Target, a bacterial WYL domain-containing protein: MLPNTIQLISQAIKEKRCIAVRYHDQRQIRVVEPHAVYTDERGELVMDGYQTRGHSASGRPPPFWRPFRMSKITAVSVLKETFQPRVAEGFSANRLKYRSGLVAIVQDSQPAFAYVYPAQTTEIGPHLPDGLRR

Starting design, a 90-residue minibinder: SFNIKFNSSLSGKAKDALIMAYAQMADELEKLKKEGGKKLTKKEAEKLYDETMKEVKELVKEDVDFDTVLRELKKEPKLKKLFKEVVEDN

Predicted complex (target, then binder):
């Protein structure tokens, strides 16, 4: 594990800055908008990133969403380029995967105090995230 | 980790281009160092700079002074150190 990867990506998420990443043994740099870092159901750290540039092994042209396994990130640099959360492209802070083991997640233009209750077992109820209520 | 502080005379997109060019070259040179006995010729080292800049132009997709980016890249001390380890003296 790269010792500073979690810190750098969390910083980029907080500042809404793009990152340049190298992934697996692939040489091509990817430019990614990091939206969240969380623990998946297997206990592995994952970064949900919106890749805007760079080549992928599958040949799929950017842009696209990709869960990056943090253990497979071999290089990361925080860029000056900034981004806004990709809500129109499907980002939501209220997804179930973000409710356990969350390390960092982008804040939208809403106040930092937008309260998000911990998920119990459902998306229904008075404690649902309030992102849809604006 | 590749989060290196560079000369701040570059701004915005040009600095991002420098960051990405460094990341590409540093990774290539580290691989060559780990593989041991193979050395680049000076001509191959210049080709690596040229190829790296072509790739970075595709990643940046903006009108950036890439000649200046290349000059700043060639001045980077950490990169020069890596080159001394993998490029033939001569």
């Amino acid at each position: 594990m790269l010792p500073n990867t979690i810190q750098l990506i969390s910083q980029a998420i907080k500042e809404k800055r793009c990152i340049a990443v190298r992934y697996h043994d692939q040489r091509q740099i990817r430019v990614v908008e990091p939206h969240a870092v969380y623990t998946d159901e297997r206990g592995e750290l994952v970064m949900d990133g919106y890749q805007t540039r760079g080549h992928s092994a599958s040949g799929r042209p950017p842009p696209f969403w990709r869960p990056f396994r943090m253990s497979k990130i071999t290089a990361v640099s925080v860029l000056k380029e900034t981004f806004q959360p990709r809500v129109a492209e499907g980002f939501s802070a209220n997804r179930l995967k973000y409710r356990s083991g969350l390390v960092a997640i982008v804040q939208d233009s809403q106040p930092a105090f937008a309260y998000v209750y911990p998920a119990q077992t459902t998306e229904i109820g008075p404690h649902l995230p309030d992102g849809l209520r604006r | 980790s590749f989060n290196i502080k560079f000369n701040s005379s570059l701004s915005g997109k040009a600095k991002d281009a420098l960051i990405m060019a460094y990341a590409q070259m540093a990774d290539e040179l580290e691989k060559l160092k780990k593989e041991g006995g193979k050395k680049l010729t000076k001509k191959e080292a210049e080709k690596l700079y040229d190829e790296t800049m072509k790739e970075v132009k595709e990643l940046v997709k903006e009108d950036v002074d890439f000649d200046t980016v290349l000059r700043e890249l060639k001045k980077e001390p950490k990169l020069k150190k890596l080159f001394k380890e993998v490029v033939e003296d001569n």

The site lay across the target's β-strands and adjoining loops, where nonpolar Ile29, Ala75 and Leu79 were accompanied by charged Arg22, Arg27, Arg53, Lys80 and Glu81. The binder's first helix supplied much of the starting interface, through Asp16, Ile19, Gln24, Asp27 and Glu28. Its N-terminal loop reached target Leu8, Ala75 and Ser77, and its second helix placed Leu59 against target Ile29 and Arg53. All structures and effects on binding described here were computed, not measured, and may be mistaken. Each mutant was made from, and compared with, the best design up to that point, called the template.

E28Y, in the first helix, reduced predicted binding. Glu28 had formed a salt bridge with target Arg27, and with tyrosine in its place the binder could not be positioned reliably. A neutral ring cannot supply that charge pairing, which may account for the loss.

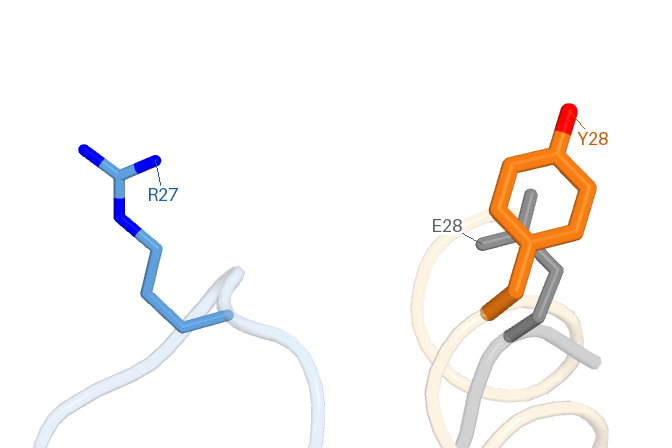
E28Y is shown beside target Arg27, with the old side chain in gray, the new one in orange and the target in blue. Dashes in these pictures mark polar contacts in a single prediction; the discussion ignores those that don't recur across predictions.

D16S, earlier in the same helix, was expected to hurt. Asp16 had rested against target Leu79 and Lys80 and hydrogen-bonded to the backbone of Lys80 and Glu81, despite the like charge of Glu81. The mutant had no dependable binding mode. Serine removed the repulsion but was probably a poor substitute for a carboxylate facing backbone NH groups.

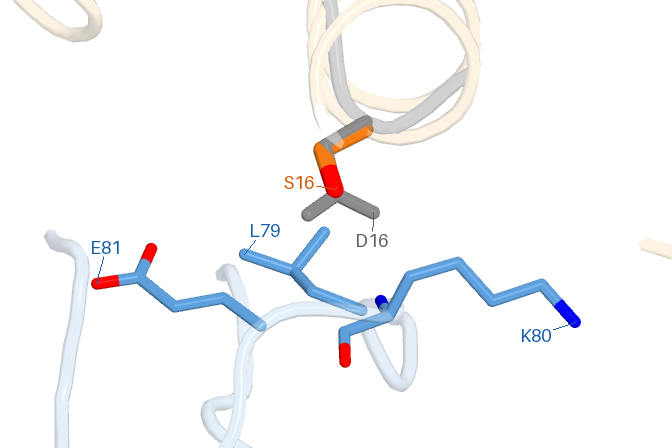
D16S is laid onto the template's pose, near target Leu79, Lys80 and Glu81.

N3I with A23Y gave a poorer predicted binder. In the template, Asn3 of the N-terminal loop lay against target Leu8, while Ala23 of the first helix only grazed Arg22 and Ile29. The mutant's placement was uncertain. A rigid tyrosine ring may have crowded the target strands, but the effects of the two mutations could not be separated.

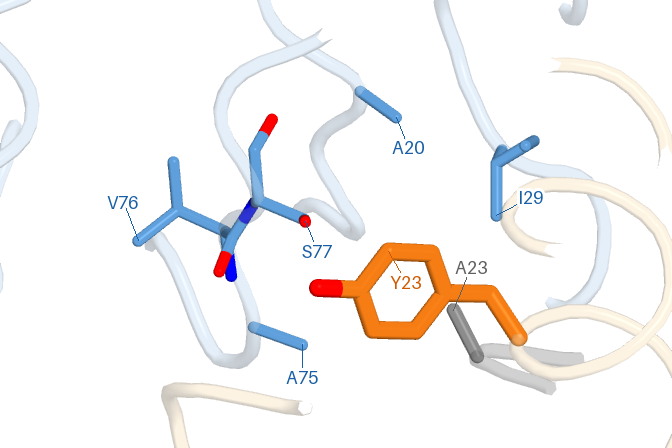
A23Y is shown with target Ala20, Ile29, Ala75, Val76 and Ser77.

Predicted binding fell with L59T, in the second helix. Leu59 had packed against target Ile29 and Arg53, and its backbone had hydrogen-bonded to Arg53. No convincing complex emerged for the mutant. Threonine, being shorter and more polar, presumably covered this patch less well.

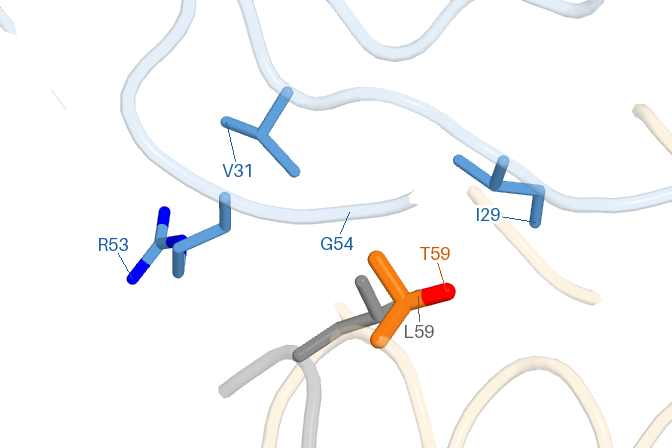
L59T is shown with target Ile29, Val31, Arg53 and Gly54.

The D16Q mutant was a poorer predicted binder, with no well-defined position on the target. Glutamine can form hydrogen bonds, but it is neutral and one methylene longer than aspartate. Either difference could have disrupted the bonds to the backbone of target Lys80 and Glu81.

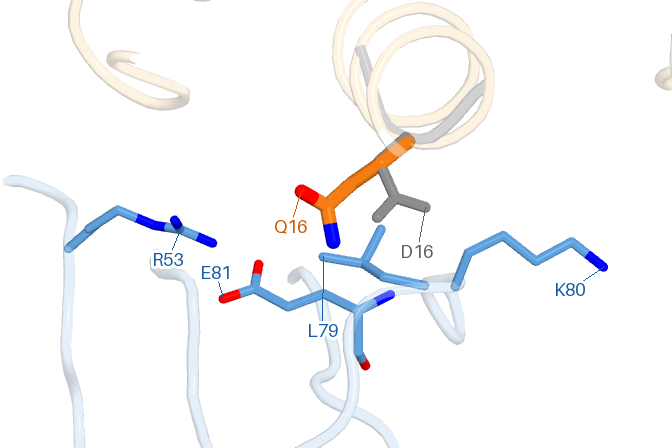
D16Q is overlaid on the template's pose, with target Arg53, Leu79, Lys80 and Glu81.

D16F was expected to hurt binding. Phenylalanine might in principle pack against target Leu79, but its ring cannot reproduce the hydrogen bonds that Asp16 made to that loop, and no reliable arrangement was obtained. The starting design remained the template.

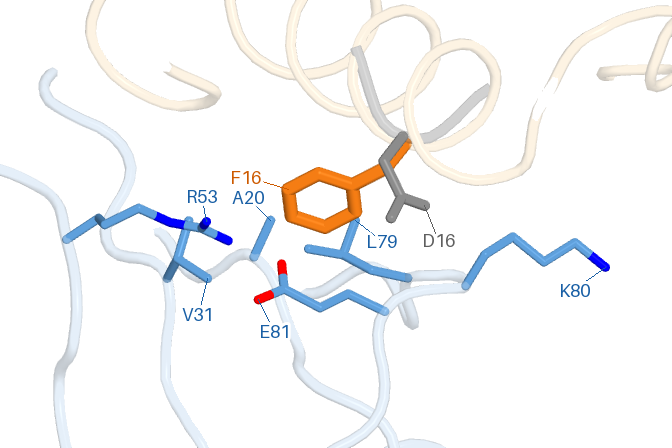
D16F is placed on the template's pose, among target residues including Val31, Arg53, Leu79 and Glu81.

I19T, in the first helix, improved predicted binding. Ile19 had packed against target Leu79, whereas Thr19 only brushed Ser77 and Leu79. The neighboring binder residue, Met20, gained packing against target Ala20, Ile29 and Leu79. The smaller side chain may have let the helix settle so that methionine reached this nonpolar surface. This mutant became the template.

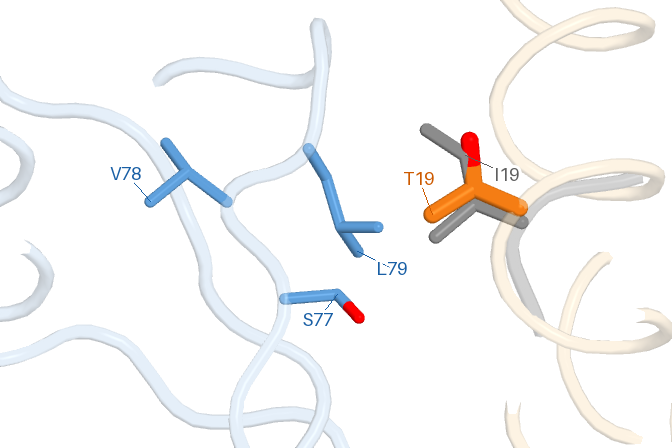
I19T is shown with target Ser77, Val78 and Leu79.

With N3W, predicted binding was reduced. The contact between Asn3 and target Leu8 was lost, and tryptophan made only glancing contact with Val76 and Ser77. A new salt bridge from binder Lys13 to target Glu81 evidently did not compensate. The indole may have been too bulky to sit beside Leu8.

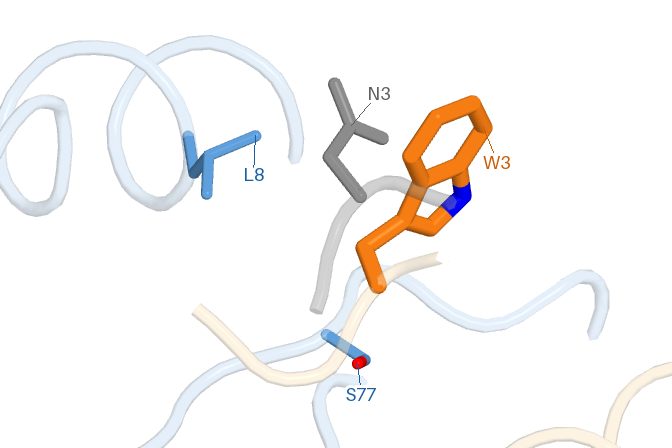
N3W is shown with target Leu8 and Ser77.

N3V with A23M produced a better predicted binder, and both mutations were carried forward. Val3 kept the contact with target Leu8. Where Ala23 had scarcely reached Ser77, Met23 spread over target Ala20, Val21, Ile29, Ala75, Val76 and Ser77. Binder Gln24 exchanged a hydrogen bond to the Arg27 backbone for packing against Ile29, and binder Met20 left Ala20 and Leu79. A flexible, nonpolar side chain filling the space above the strands was the likely benefit, although this pair alone could not establish that.

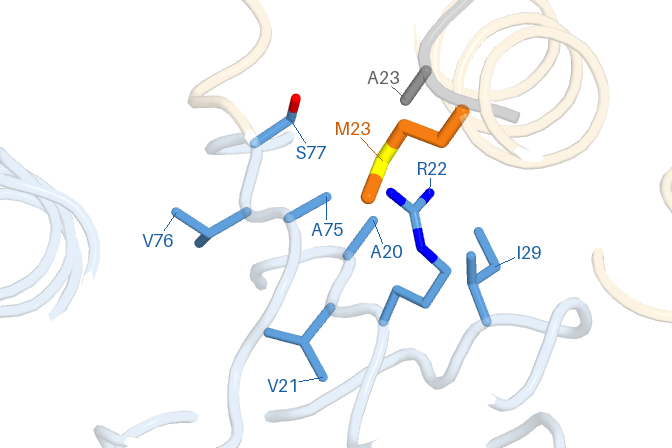
A23M is shown with target Ala20 to Arg22, Ile29 and Ala75 to Ser77.

I4Y left predicted binding essentially unchanged and was not retained. Ile4, in the N-terminal loop, had only skimmed target Ser77, and tyrosine found no lasting partner. There was apparently little interaction to lose here.

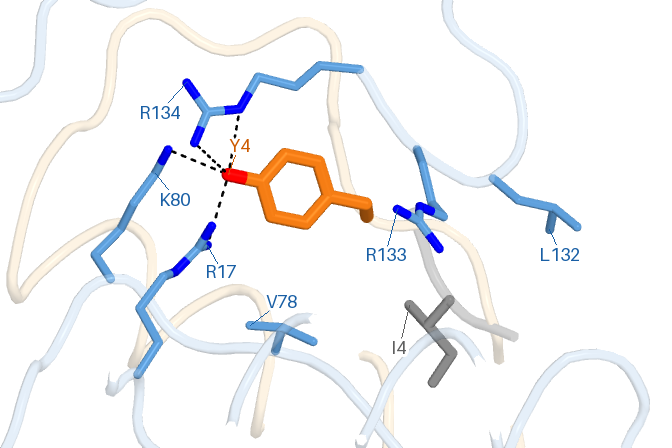
I4Y is shown with the template laid onto the new pose, near target residues including Arg17, Val78 and Lys80.

D16Y sharply reduced predicted binding. The binder shifted, and Tyr16 lay against target Ile29, Val31 and Arg53, hydrogen-bonding to the Ile29 backbone instead of the Lys80–Glu81 loop. Binder Phe2, Phe6 and Lys15 found new partners, but Val3 lost target Leu8 and Gln24 lost its packing against Ile29. The new contacts seemed a poor exchange for the aspartate's hold on the loop.

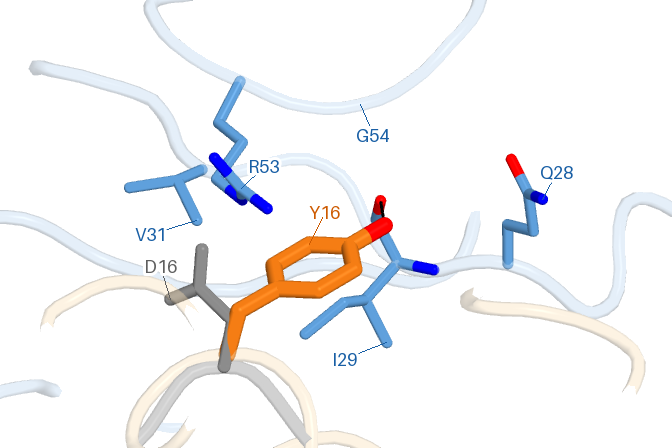
D16Y is shown with the template laid onto the new pose, near target residues including Ile29, Val31 and Arg53.

D27G, in the first helix, was expected to help and entered the template. Asp27 had packed against target Arg22 and formed a salt bridge with it, whereas glycine hardly touched it. Binder Glu30 took over the salt bridge, Gln24 gained packing against target Gln28, and Lys15 no longer sat near the like-charged target Lys80. Binder Lys31 lost a hydrogen bond to the target's Asp25 backbone. Glycine usually destabilizes helices, so the benefit probably arose from the rearrangement around it.

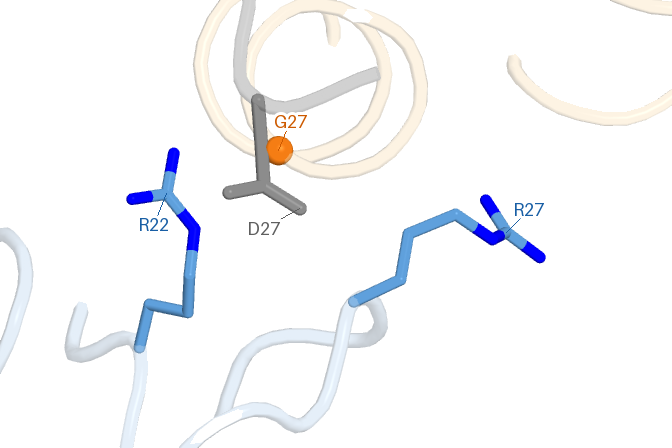
D27G is shown with target Arg22 and Arg27.

Together, L59H and V60W made a poorer predicted binder. His59 kept the backbone hydrogen bond to target Arg53 and lay against Arg53 and Gly54, but lost leucine's contact with Ile29. Trp60 reached Arg53, where valine had had no stable partner. The binder also lost Gln24's hydrogen bond to the Ile29 backbone and Glu30's salt bridge with Arg22. As with L59T, poorer coverage of Ile29 was a plausible cause, though tryptophan may have contributed.

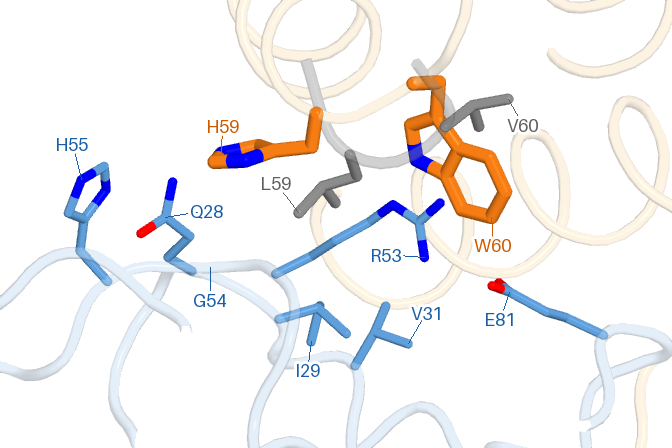
L59H and V60W are shown among target residues including Ile29, Val31, Arg53 and Gly54.

E76Q made no appreciable difference to predicted binding, and the template was kept. Neither glutamate nor glutamine at this binder loop position engaged the target, consistent with a charge too distant to matter.

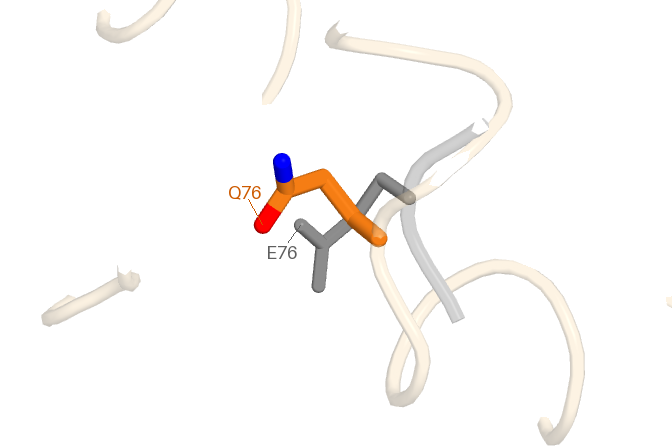
E76Q is shown with no target residue near enough to draw.

After S1I and E55Q were introduced together, predicted binding stayed about the same, and neither was kept. Ser1 had lightly touched target Asn4 and Leu8, while isoleucine made no persistent contact. In the second helix, Glu55's salt bridge with target Arg27 gave way to a faint contact with Gln28, and the binder shifted. That bridge appeared dispensable, at least in this combination.

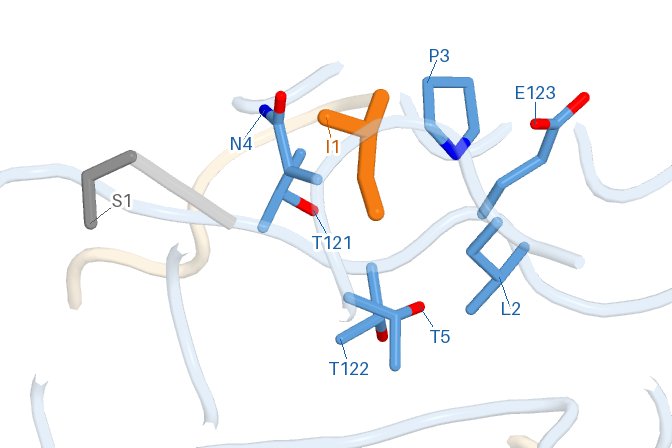
S1I is shown with the template laid onto the new pose, near target residues including Leu2, Pro3, Asn4 and Thr5.

V3N, which restored the starting residue, was expected neither to help nor to hurt. Val3 by now only grazed target Leu8 and Ser77. Asn3 packed against Leu8 and hydrogen-bonded to the backbone of Val76 and Val78, and the contacts did not explain why this brought no gain. The reversion pointed to A23M as the source of the earlier paired improvement. Val3 stayed in the template.

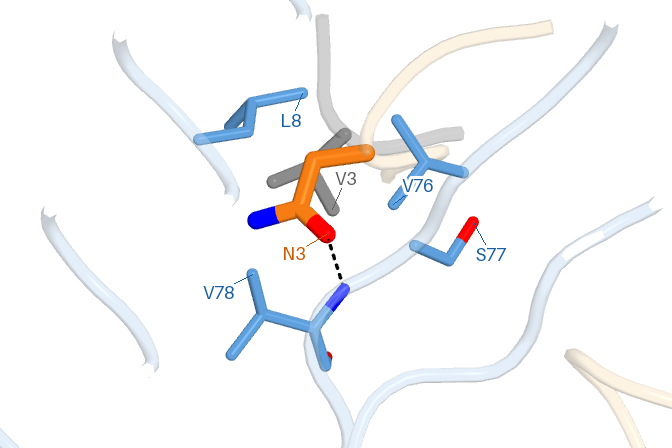
V3N is shown with target Leu8, Val76, Ser77 and Val78.

D16A combined with M20F gave a much poorer predicted binder. Ala16 kept none of aspartate's contacts with the target's Leu79–Glu81 loop. Phe20 lay against target Ala20, Ile29 and Leu79, whereas methionine had covered Ile29 and Val31. The binder shifted, its Thr19 left Leu79, and its Glu51 paired with Arg27. The other position 16 mutants suggested that losing aspartate was responsible, but M20F was never tested alone.

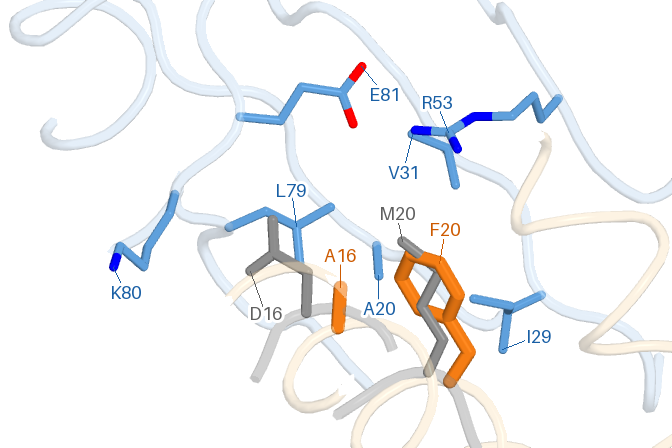
D16A and M20F are shown among target residues including Ala20, Ile29, Leu79, Lys80 and Glu81.

The best design overall carried N3V, I19T, A23M and D27G. It was a far better predicted binder than the starting design, and its interface was modelled with confidence.

Final sequence: SFVIKFNSSLSGKAKDALTMAYMQMAGELEKLKKEGGKKLTKKEAEKLYDETMKEVKELVKEDVDFDTVLRELKKEPKLKKLFKEVVEDN

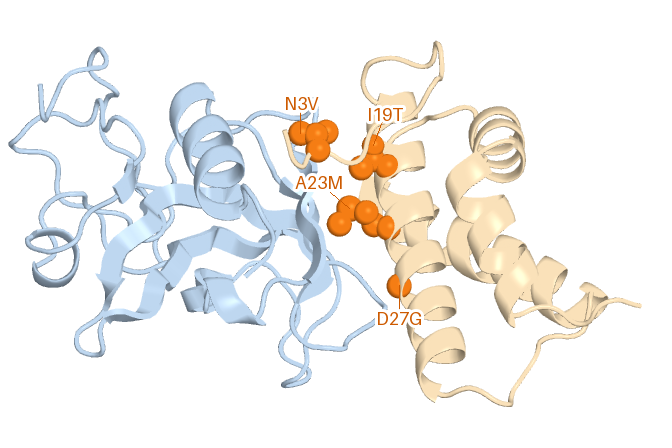
The final complex is shown with the target in pale blue, the binder in pale orange and the side chains that differ from the start as orange spheres.

The predictions favored a helix anchored by aspartate at binder position 16, hydrogen-bonded to the backbone of target Lys80 and Glu81. Every mutant that replaced it fared worse, although each removed an apparent charge repulsion. Over the target strands, they favored a long, flexible, nonpolar residue at position 23, where methionine covered Ala20, Val21, Ile29, Ala75 and Val76. Binder Met20, Gln24 and Leu59 completed the packing around target Ile29. Smaller residues were preferred at position 19, where threonine rested against target Leu79 in the final complex, and at position 27, beside target Arg22.

Acidic side chains suited the flanking arginines, with binder Glu28 paired to target Arg27 and Glu30 to Arg22, while Glu55 seemed less important. The changes tried at positions 1, 4 and 76 had little effect, and position 3 accepted valine or asparagine. The predictions argued against replacing Asp16, putting tyrosine in place of Glu28, making Leu59 polar or placing tryptophan at position 3.